Substitutions in a nanobody directed at a bacteriocin immunity protein

The target was a bacteriocin immunity protein from Eubacteriales.

Target sequence: MNNSTWKSDPRLHAMDASKIALLASFADELASTPENERMRAFLNLNQKLQKESISFSADEKELLFDVLCESLSPPERQKAEMIRRLAGRLR

Starting nanobody, numbered sequentially rather than by an antibody scheme: EVQLVESGGGLVQPGGSLRLSCVGSGRISSDVLWGWYRQAPGQEPEFLARILWDGSTYYADSVKGRFTISRDLAKSTVYLQMDYLKPEDTAVYYCNAVDLDRARAAWGQGTQVTVSS

This is the structural model for those sequences.
């Protein structure tokens, strides 16, 4: 998937406008980040999401993760998915 | 920076139709998601319809089959065609635009729709 694909993702249909705007800002930040720094930026954004007062549903978090991963290379996507799975186990 | 103005509200009899318009002004990118919401007094805002980037449309169950969202990209305008109106459709109707390039949402001031015999 690419940036234009997520803008038509059905999971956006009833999502709160402020959450969509935040998703767009995270996607733009990653897309404008140099390729060799994107994984670090991804991890920082994930940390910010955990600290945000805005509550995202599980489906919304899944969409956010998928969209942010579209800016990562395939090896980086695999790393991000592994980190997500490990973080879920360590909770 | 983006300003939205709704129009087309008013008083209509049950079973009637109205067409709402929402015109955007200011610097609006080509990557905008448009939506319509409504709020009756003392109620939470209710999502009605959204048109996604590829033009696909989605509706709340309460209005599906009666309301139609459309857009005119050249005019920076979104529409809500409302048919078979019922008294329970009485509310202030708001348009919303999410500018995906600027990562910002904008809301209009609202337009009153009253359905009464």
């Amino acid at each position: 998937m690419n940036n234009s694909t997520w803008k038509s993702d059905p999971r956006l249909h009833a999502m709160d406008a402020s959450k969509i705007a935040l998703l767009a800002s995270f996607a733009d930040e990653l897309a404008s980040t140099p390729e060799n720094e994107r994984m670090r930026a991804f991890l920082n954004l994930n940390q910010k999401l955990q600290k945000e007062s805005i509550s995202f549903s599980a489906d919304e978090k899944e969409l956010l993760f998928d969209v942010l991963c579209e800016s990562l290379s395939p090896p980086e996507r695999q790393k991000a998915e592994m980190i997500r799975r490990l973080a879920g186990r360590l909770r | 920076e983006v300003q939205l103005v709704e129009s087309g509200g008013g008083l209509v009899q049950p079973g009637g139709s109205l067409r709402l318009s929402c015109v955007g002004s200011g610097r609006i990118s080509s990557d905008v998601l448009w939506g319509w919401y409504r709020q009756a007094p003392g109620q939470e805002p209710e999502f009605l319809a959204r048109i996604l980037w590829d033009g696909s449309t989605y509706y709340a169950d309460s209005v599906k089959g009666r309301f139609t969202i459309s857009r005119d990209l050249a005019k920076s305008t979104v529409y809500l065609q409302m048919d078979y109106l019922k008294p329970e459709d009485t509310a202030v109707y708001y348009c919303n635009a999410v500018d995906l390039d600027r990562a910002r949402a904008a809301w209009g001031q609202g337009t009153q729709v009253t359905v009464s015999s």

All structures and binding outcomes described here were computed, not measured.

The first mutant put tryptophan in place of the binder's Asp31 (CDR1), histidine in place of Tyr58 (CDR2) and serine in place of Ala103 (CDR3). The starting design had no reliable placement on the target, so these residues had no known partners. The mutant was predicted to be less able to bind. It too lacked a reliable placement, leaving the decline unexplained.

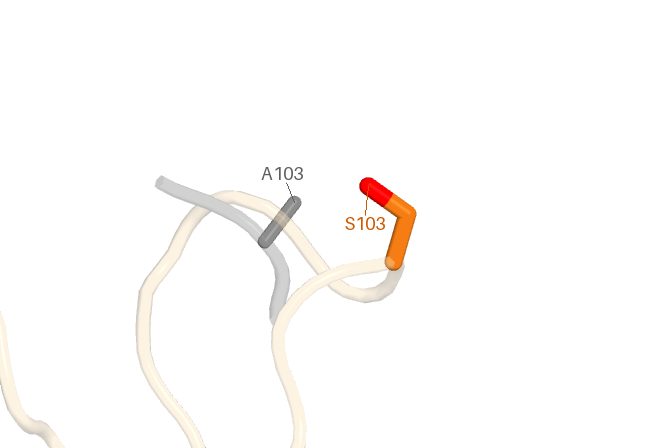
Serine in place of Ala103, with the old binder overlaid on the new pose (old side chain gray, new orange; target residues, blue in the close-ups, lie too far away to appear). In every panel, a dashed line is a polar contact in that particular model; the text goes by what most predictions agree on, which may be fewer bonds.

With isoleucine in place of both Leu33 (CDR1) and Leu52 (CDR2), and valine in place of Tyr58, again in the starting design, predicted affinity fell. All three new side chains branch close to the backbone, but without a trustworthy pose none could be blamed.

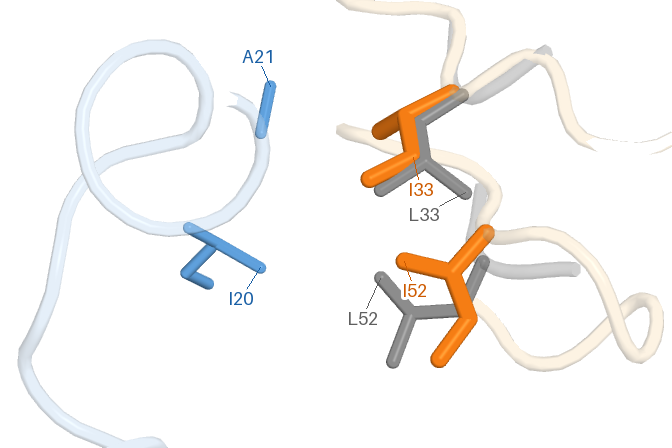
Isoleucines in place of Leu33 and Leu52 near target Ile20 and Ala21, with the old binder overlaid on the new pose.

Asparagine in place of Ser56 (CDR2), with valine in place of Asp101 (CDR3), was a predicted improvement over the starting design and became the incumbent, the best design so far. The binder now adopted a defined pose, although neither new residue touched the target consistently. Any benefit was presumably indirect, perhaps through loop shape or the removal of a negative charge.

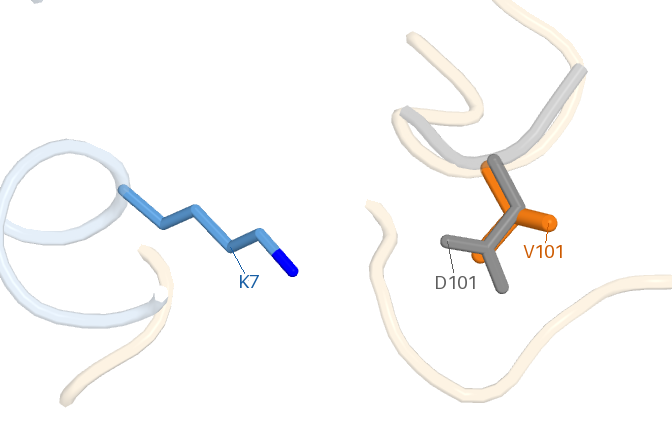
Valine in place of Asp101, shown with target Lys7.

The next mutant had glutamate in place of Asp31, serine in place of Asn56 and serine in place of Tyr58. Asp31 had formed a salt bridge with target Lys7, and Tyr58 had rested against target Pro10 and His13. The mutant was expected to bind about as well as the incumbent, which was retained. Glu31 kept the salt bridge, and both serines hydrogen-bonded to His13. Binder Leu52 reached His13, but contacts with target Ser4, Ser8 and Ala14 disappeared, so gains and losses may have cancelled.

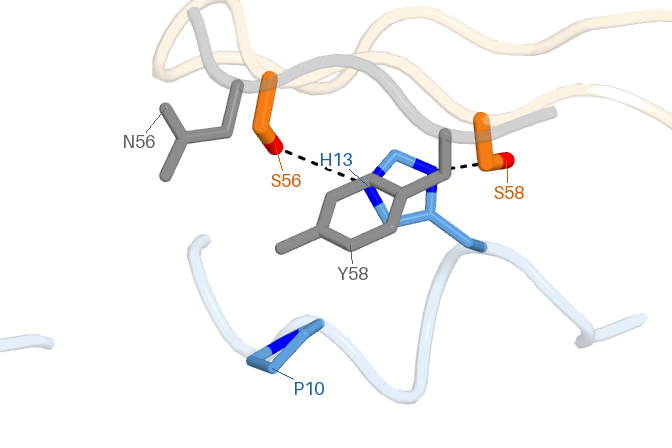
Serines in place of Asn56 and Tyr58, with target Pro10 and His13.

Serine in place of Tyr58 was then paired with leucine in place of Ala105, a CDR3 residue lying against target Ala17. Modelled affinity fell, and the pose became uncertain. Because the preceding mutant had accommodated Ser58, the serine alone was not an obvious explanation.

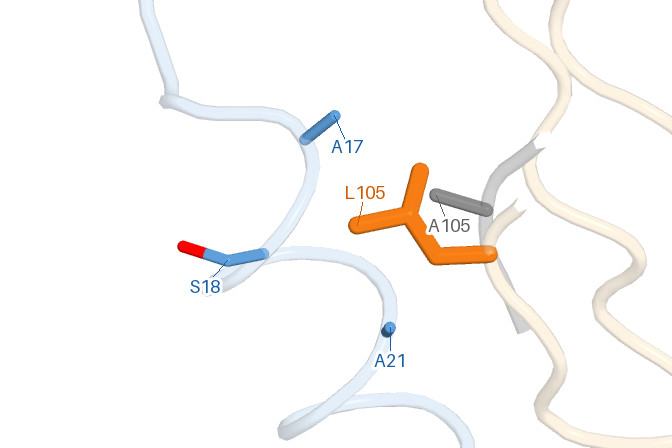
Leucine in place of Ala105, with target Ala17, Ser18 and Ala21.

Lysine in place of Tyr58, tested alone, removed the ring that lay on target Pro10 and His13. It was predicted to be a large step backward, and no dependable pose remained. A flexible, positively charged chain probably suited this patch poorly.

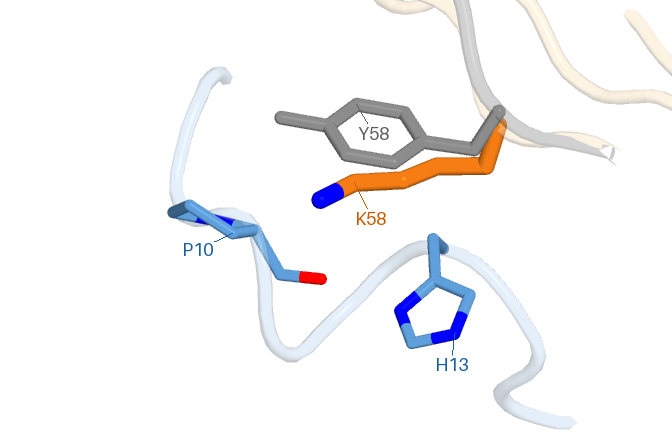
Lysine in place of Tyr58 beside target Pro10 and His13, with the mutant overlaid on the earlier pose.

Another mutant combined glutamate in place of Asp31, threonine in place of Val32 and valine in place of Trp53. Asp31 had paired with target Lys7, Val32 had no regular partner, and Trp53 had covered target Ser4 and Lys7, with a backbone hydrogen bond to the latter. This mutant was predicted to bind better and became the incumbent. Glu31 preserved the salt bridge, Thr32 made no lasting contact, and Val53 only grazed Lys7. Binder Leu52 and Asp54 also lost touch with target Ser8. The contacts did not explain the gain, but the large ring at position 53 appeared dispensable.

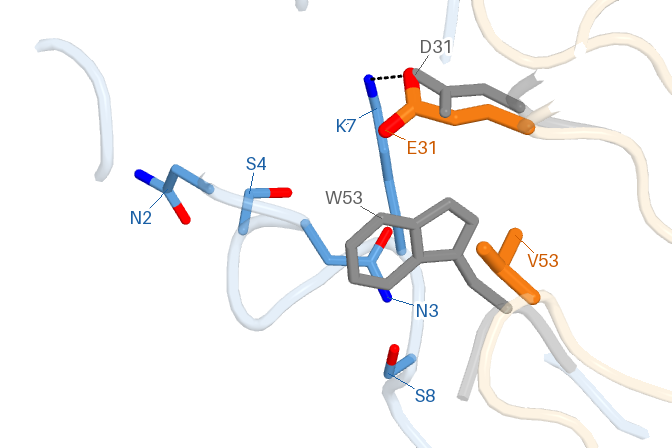
Valine in place of Trp53 and glutamate in place of Asp31, near target Ser4, Lys7 and Ser8.

Valine in place of Tyr58, still on target Pro10 and His13, was combined with leucine in place of Arg104, which had only brushed target Ala21. Predicted affinity fell sharply, and the binder lost its defined placement. Valine offers His13 neither a ring nor a hydrogen bond, although the loss of Arg104 may also have mattered.

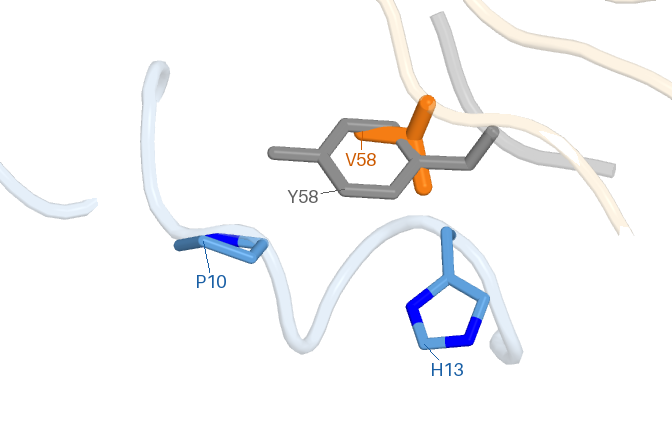
Valine in place of Tyr58, with target Pro10 and His13.

In CDR3, leucine in place of Val98, glutamine in place of Leu100 and phenylalanine in place of Ala103 were tested together. On the target, Val98 had contacted Ala17, Ile20 and Ala21; Leu100, Trp6 and Lys7; and Ala103, Ala24 and Ser25. The combination was a predicted step backward. Leu98 shifted to Ala21 and Ala24, Gln100 hydrogen-bonded to Lys7 but left Trp6, and Phe103 extended to Asp28. Binder Leu33 moved from Ile20 to Lys7. Larger side chains may have displaced the loop from the target helix, and new contacts apparently did not repay the lost hydrophobic packing.

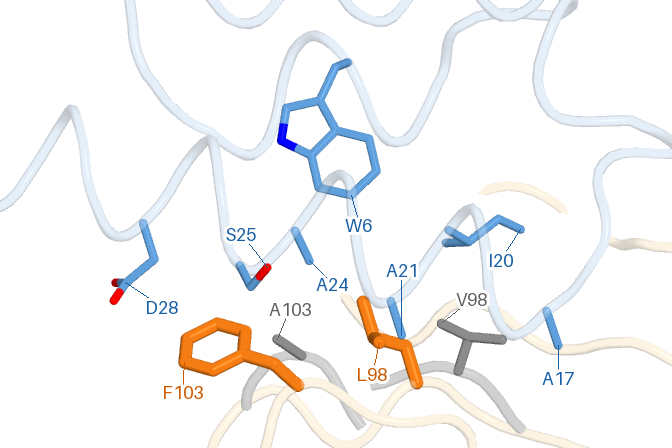
Leucine in place of Val98 and phenylalanine in place of Ala103, with target Trp6 and the helix from Ala17 to Asp28.

Arginine in place of Tyr58, the neighbor of target Pro10 and His13, was expected to leave the binder less able to bind. Arg58 retained His13 but not Pro10, while binder Leu52 gained His13 and Leu100 gained Ala24. As with lysine, a long cationic side chain seemed a poor match here.

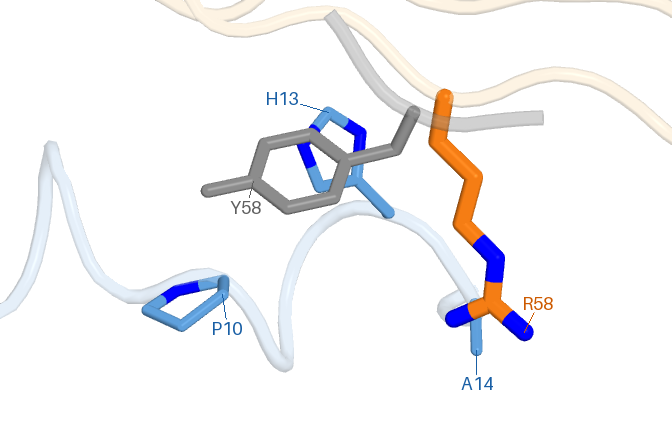
Arginine in place of Tyr58, with target Pro10, His13 and Ala14.

With isoleucine alone in place of Leu33, which packed against target Ile20, computed affinity rose, and the mutant became the incumbent. Ile33 kept the same partner, so its different branching may simply have fitted that hydrophobic surface better. The earlier mutant containing Ile33 had carried other substitutions and lacked a defined pose.

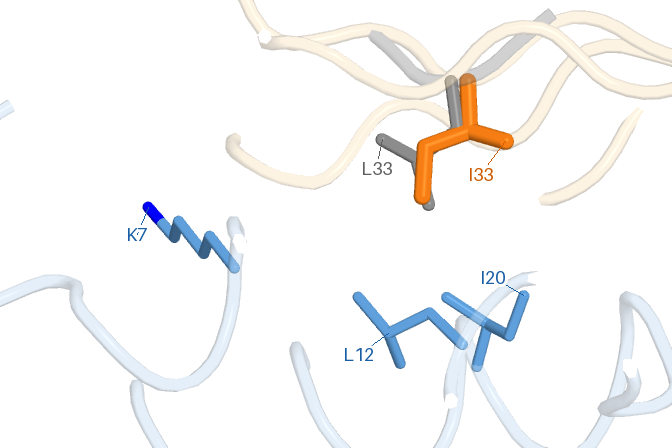
Isoleucine in place of Leu33, with target Lys7, Leu12 and Ile20.

Phenylalanine in place of Arg50 (CDR2) was paired with tryptophan in place of Tyr58. Both old residues had touched target His13, and Arg50 had hydrogen-bonded to the backbone of Leu12, His13 and Met15. The pair was predicted to be a major setback, and no reliable pose was found. Phenylalanine cannot donate those hydrogen bonds, a plausible cause, though crowding by tryptophan could not be excluded.

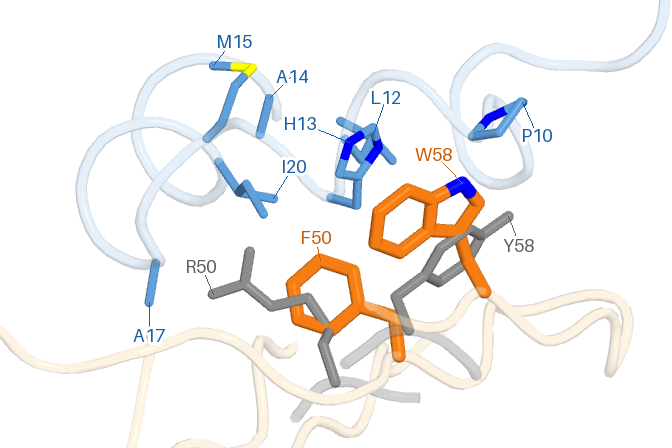
Phenylalanine in place of Arg50 and tryptophan in place of Tyr58, with target residues including Leu12, His13 and Met15.

A further mutant had aspartate in place of Glu31, the partner of target Lys7, with serine in place of Asn56 and glutamate in place of Arg102, neither of which had a steady partner. It was expected to bind less well. The salt bridge survived, and positions 56 and 102 stayed uninvolved, so the contacts gave no explanation. The shorter acid or the charge reversal might have contributed.

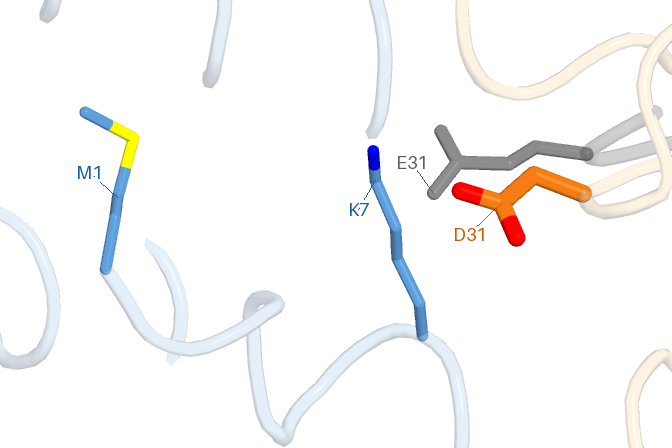
Aspartate in place of Glu31, with target Met1 and Lys7.

With valine in place of the noncontacting Arg102, and proline in place of Ala105 next to target Ala17, predicted affinity dropped steeply. Val102 made no consistent contact, and Pro105 touched Ala21 instead of Ala17. Proline restricts the backbone and may have distorted CDR3, but its effect was not isolated.

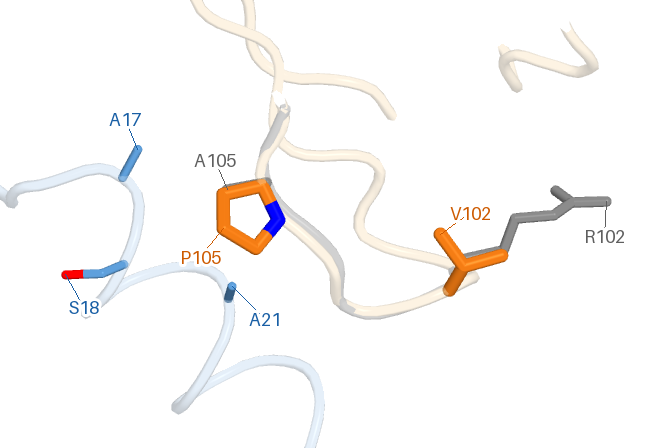
Valine in place of Arg102 and proline in place of Ala105, with target Ala17, Ser18 and Ala21.

Serine in place of Asn56, threonine in place of Arg102 and leucine in place of Ala105 altered two noncontacting residues and the partner of target Ala17. The result was neither a predicted gain nor a loss, and the incumbent stood. Ser56 remained uninvolved, Thr102 skimmed target Asp28, and Leu105 spanned Ala17 and Ser18. There was evidently room for leucine, and Arg102 did not seem essential.

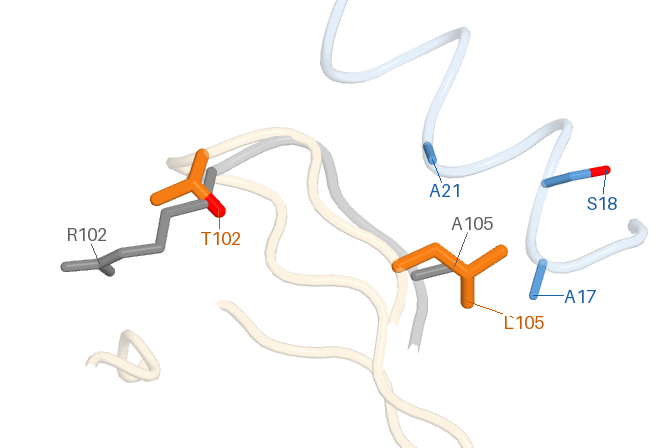
Threonine in place of Arg102 and leucine in place of Ala105, with target Ala17, Ser18 and Ala21.

Aspartate in place of Ser30 (CDR1) was combined with serine in place of Tyr58 and leucine in place of Ala105. Ser30 had no steady partner, Tyr58 lay on target His13, and Ala105 on Ala17. This mutant was predicted to bind better and became the incumbent. Ser58 both packed against and hydrogen-bonded to His13, Leu105 added Ser18, and Asp30 made no regular contact. The added contacts may have helped, but the same serine and leucine had fared worse in an earlier incumbent, so any benefit apparently depended on Asp30 or the intervening substitutions.

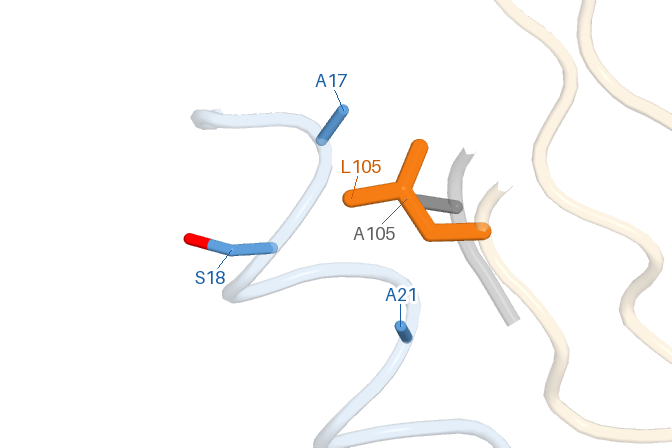
Leucine in place of Ala105, with target Ala17, Ser18 and Ala21.

This design was the best overall, with predicted binding far better than at the start and an interface modelled with moderate confidence. It carried Asp30, Glu31, Thr32, Ile33, Val53, Asn56, Ser58, Val101 and Leu105.

Final sequence: EVQLVESGGGLVQPGGSLRLSCVGSGRISDETIWGWYRQAPGQEPEFLARILVDGNTSYADSVKGRFTISRDLAKSTVYLQMDYLKPEDTAVYYCNAVDLVRARLAWGQGTQVTVSS

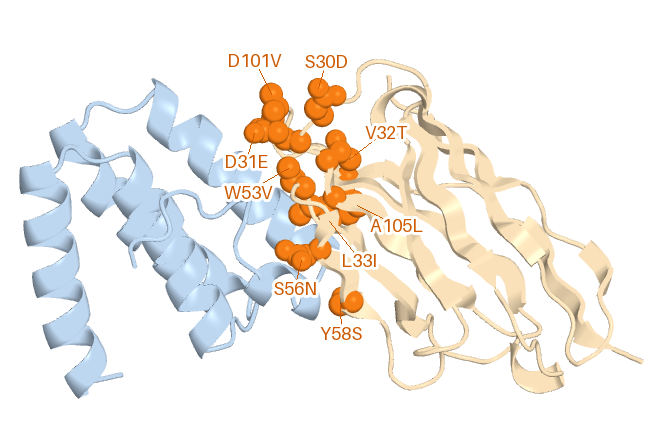
The final complex, with the target pale blue, the binder pale orange and side chains differing from the start as orange spheres.

The predictions favored a binder with compact hydrophobic side chains along the target helix: Ile33 on Ile20, Val98 on Ala17, Ile20 and Ala21, Ala103 on Ala24 and Ser25, and Leu105 on Ala17 and Ser18. Target Lys7 was served by an acid at binder position 31, glutamate in the best design, while Leu100 covered Trp6 and Lys7. Around target His13, the favored arrangement had Arg50 donating hydrogen bonds to the backbone, Leu52 packing against Leu12 and His13, and tyrosine or, in a suitable context, serine at position 58.

The predictions disfavored lysine and arginine at binder position 58 most clearly, since each was tested alone. Combined substitutions also cautioned against histidine, valine or tryptophan there, phenylalanine at 50, proline at 105, and bulkier residues at 98 and 103 together with a polar one at 100.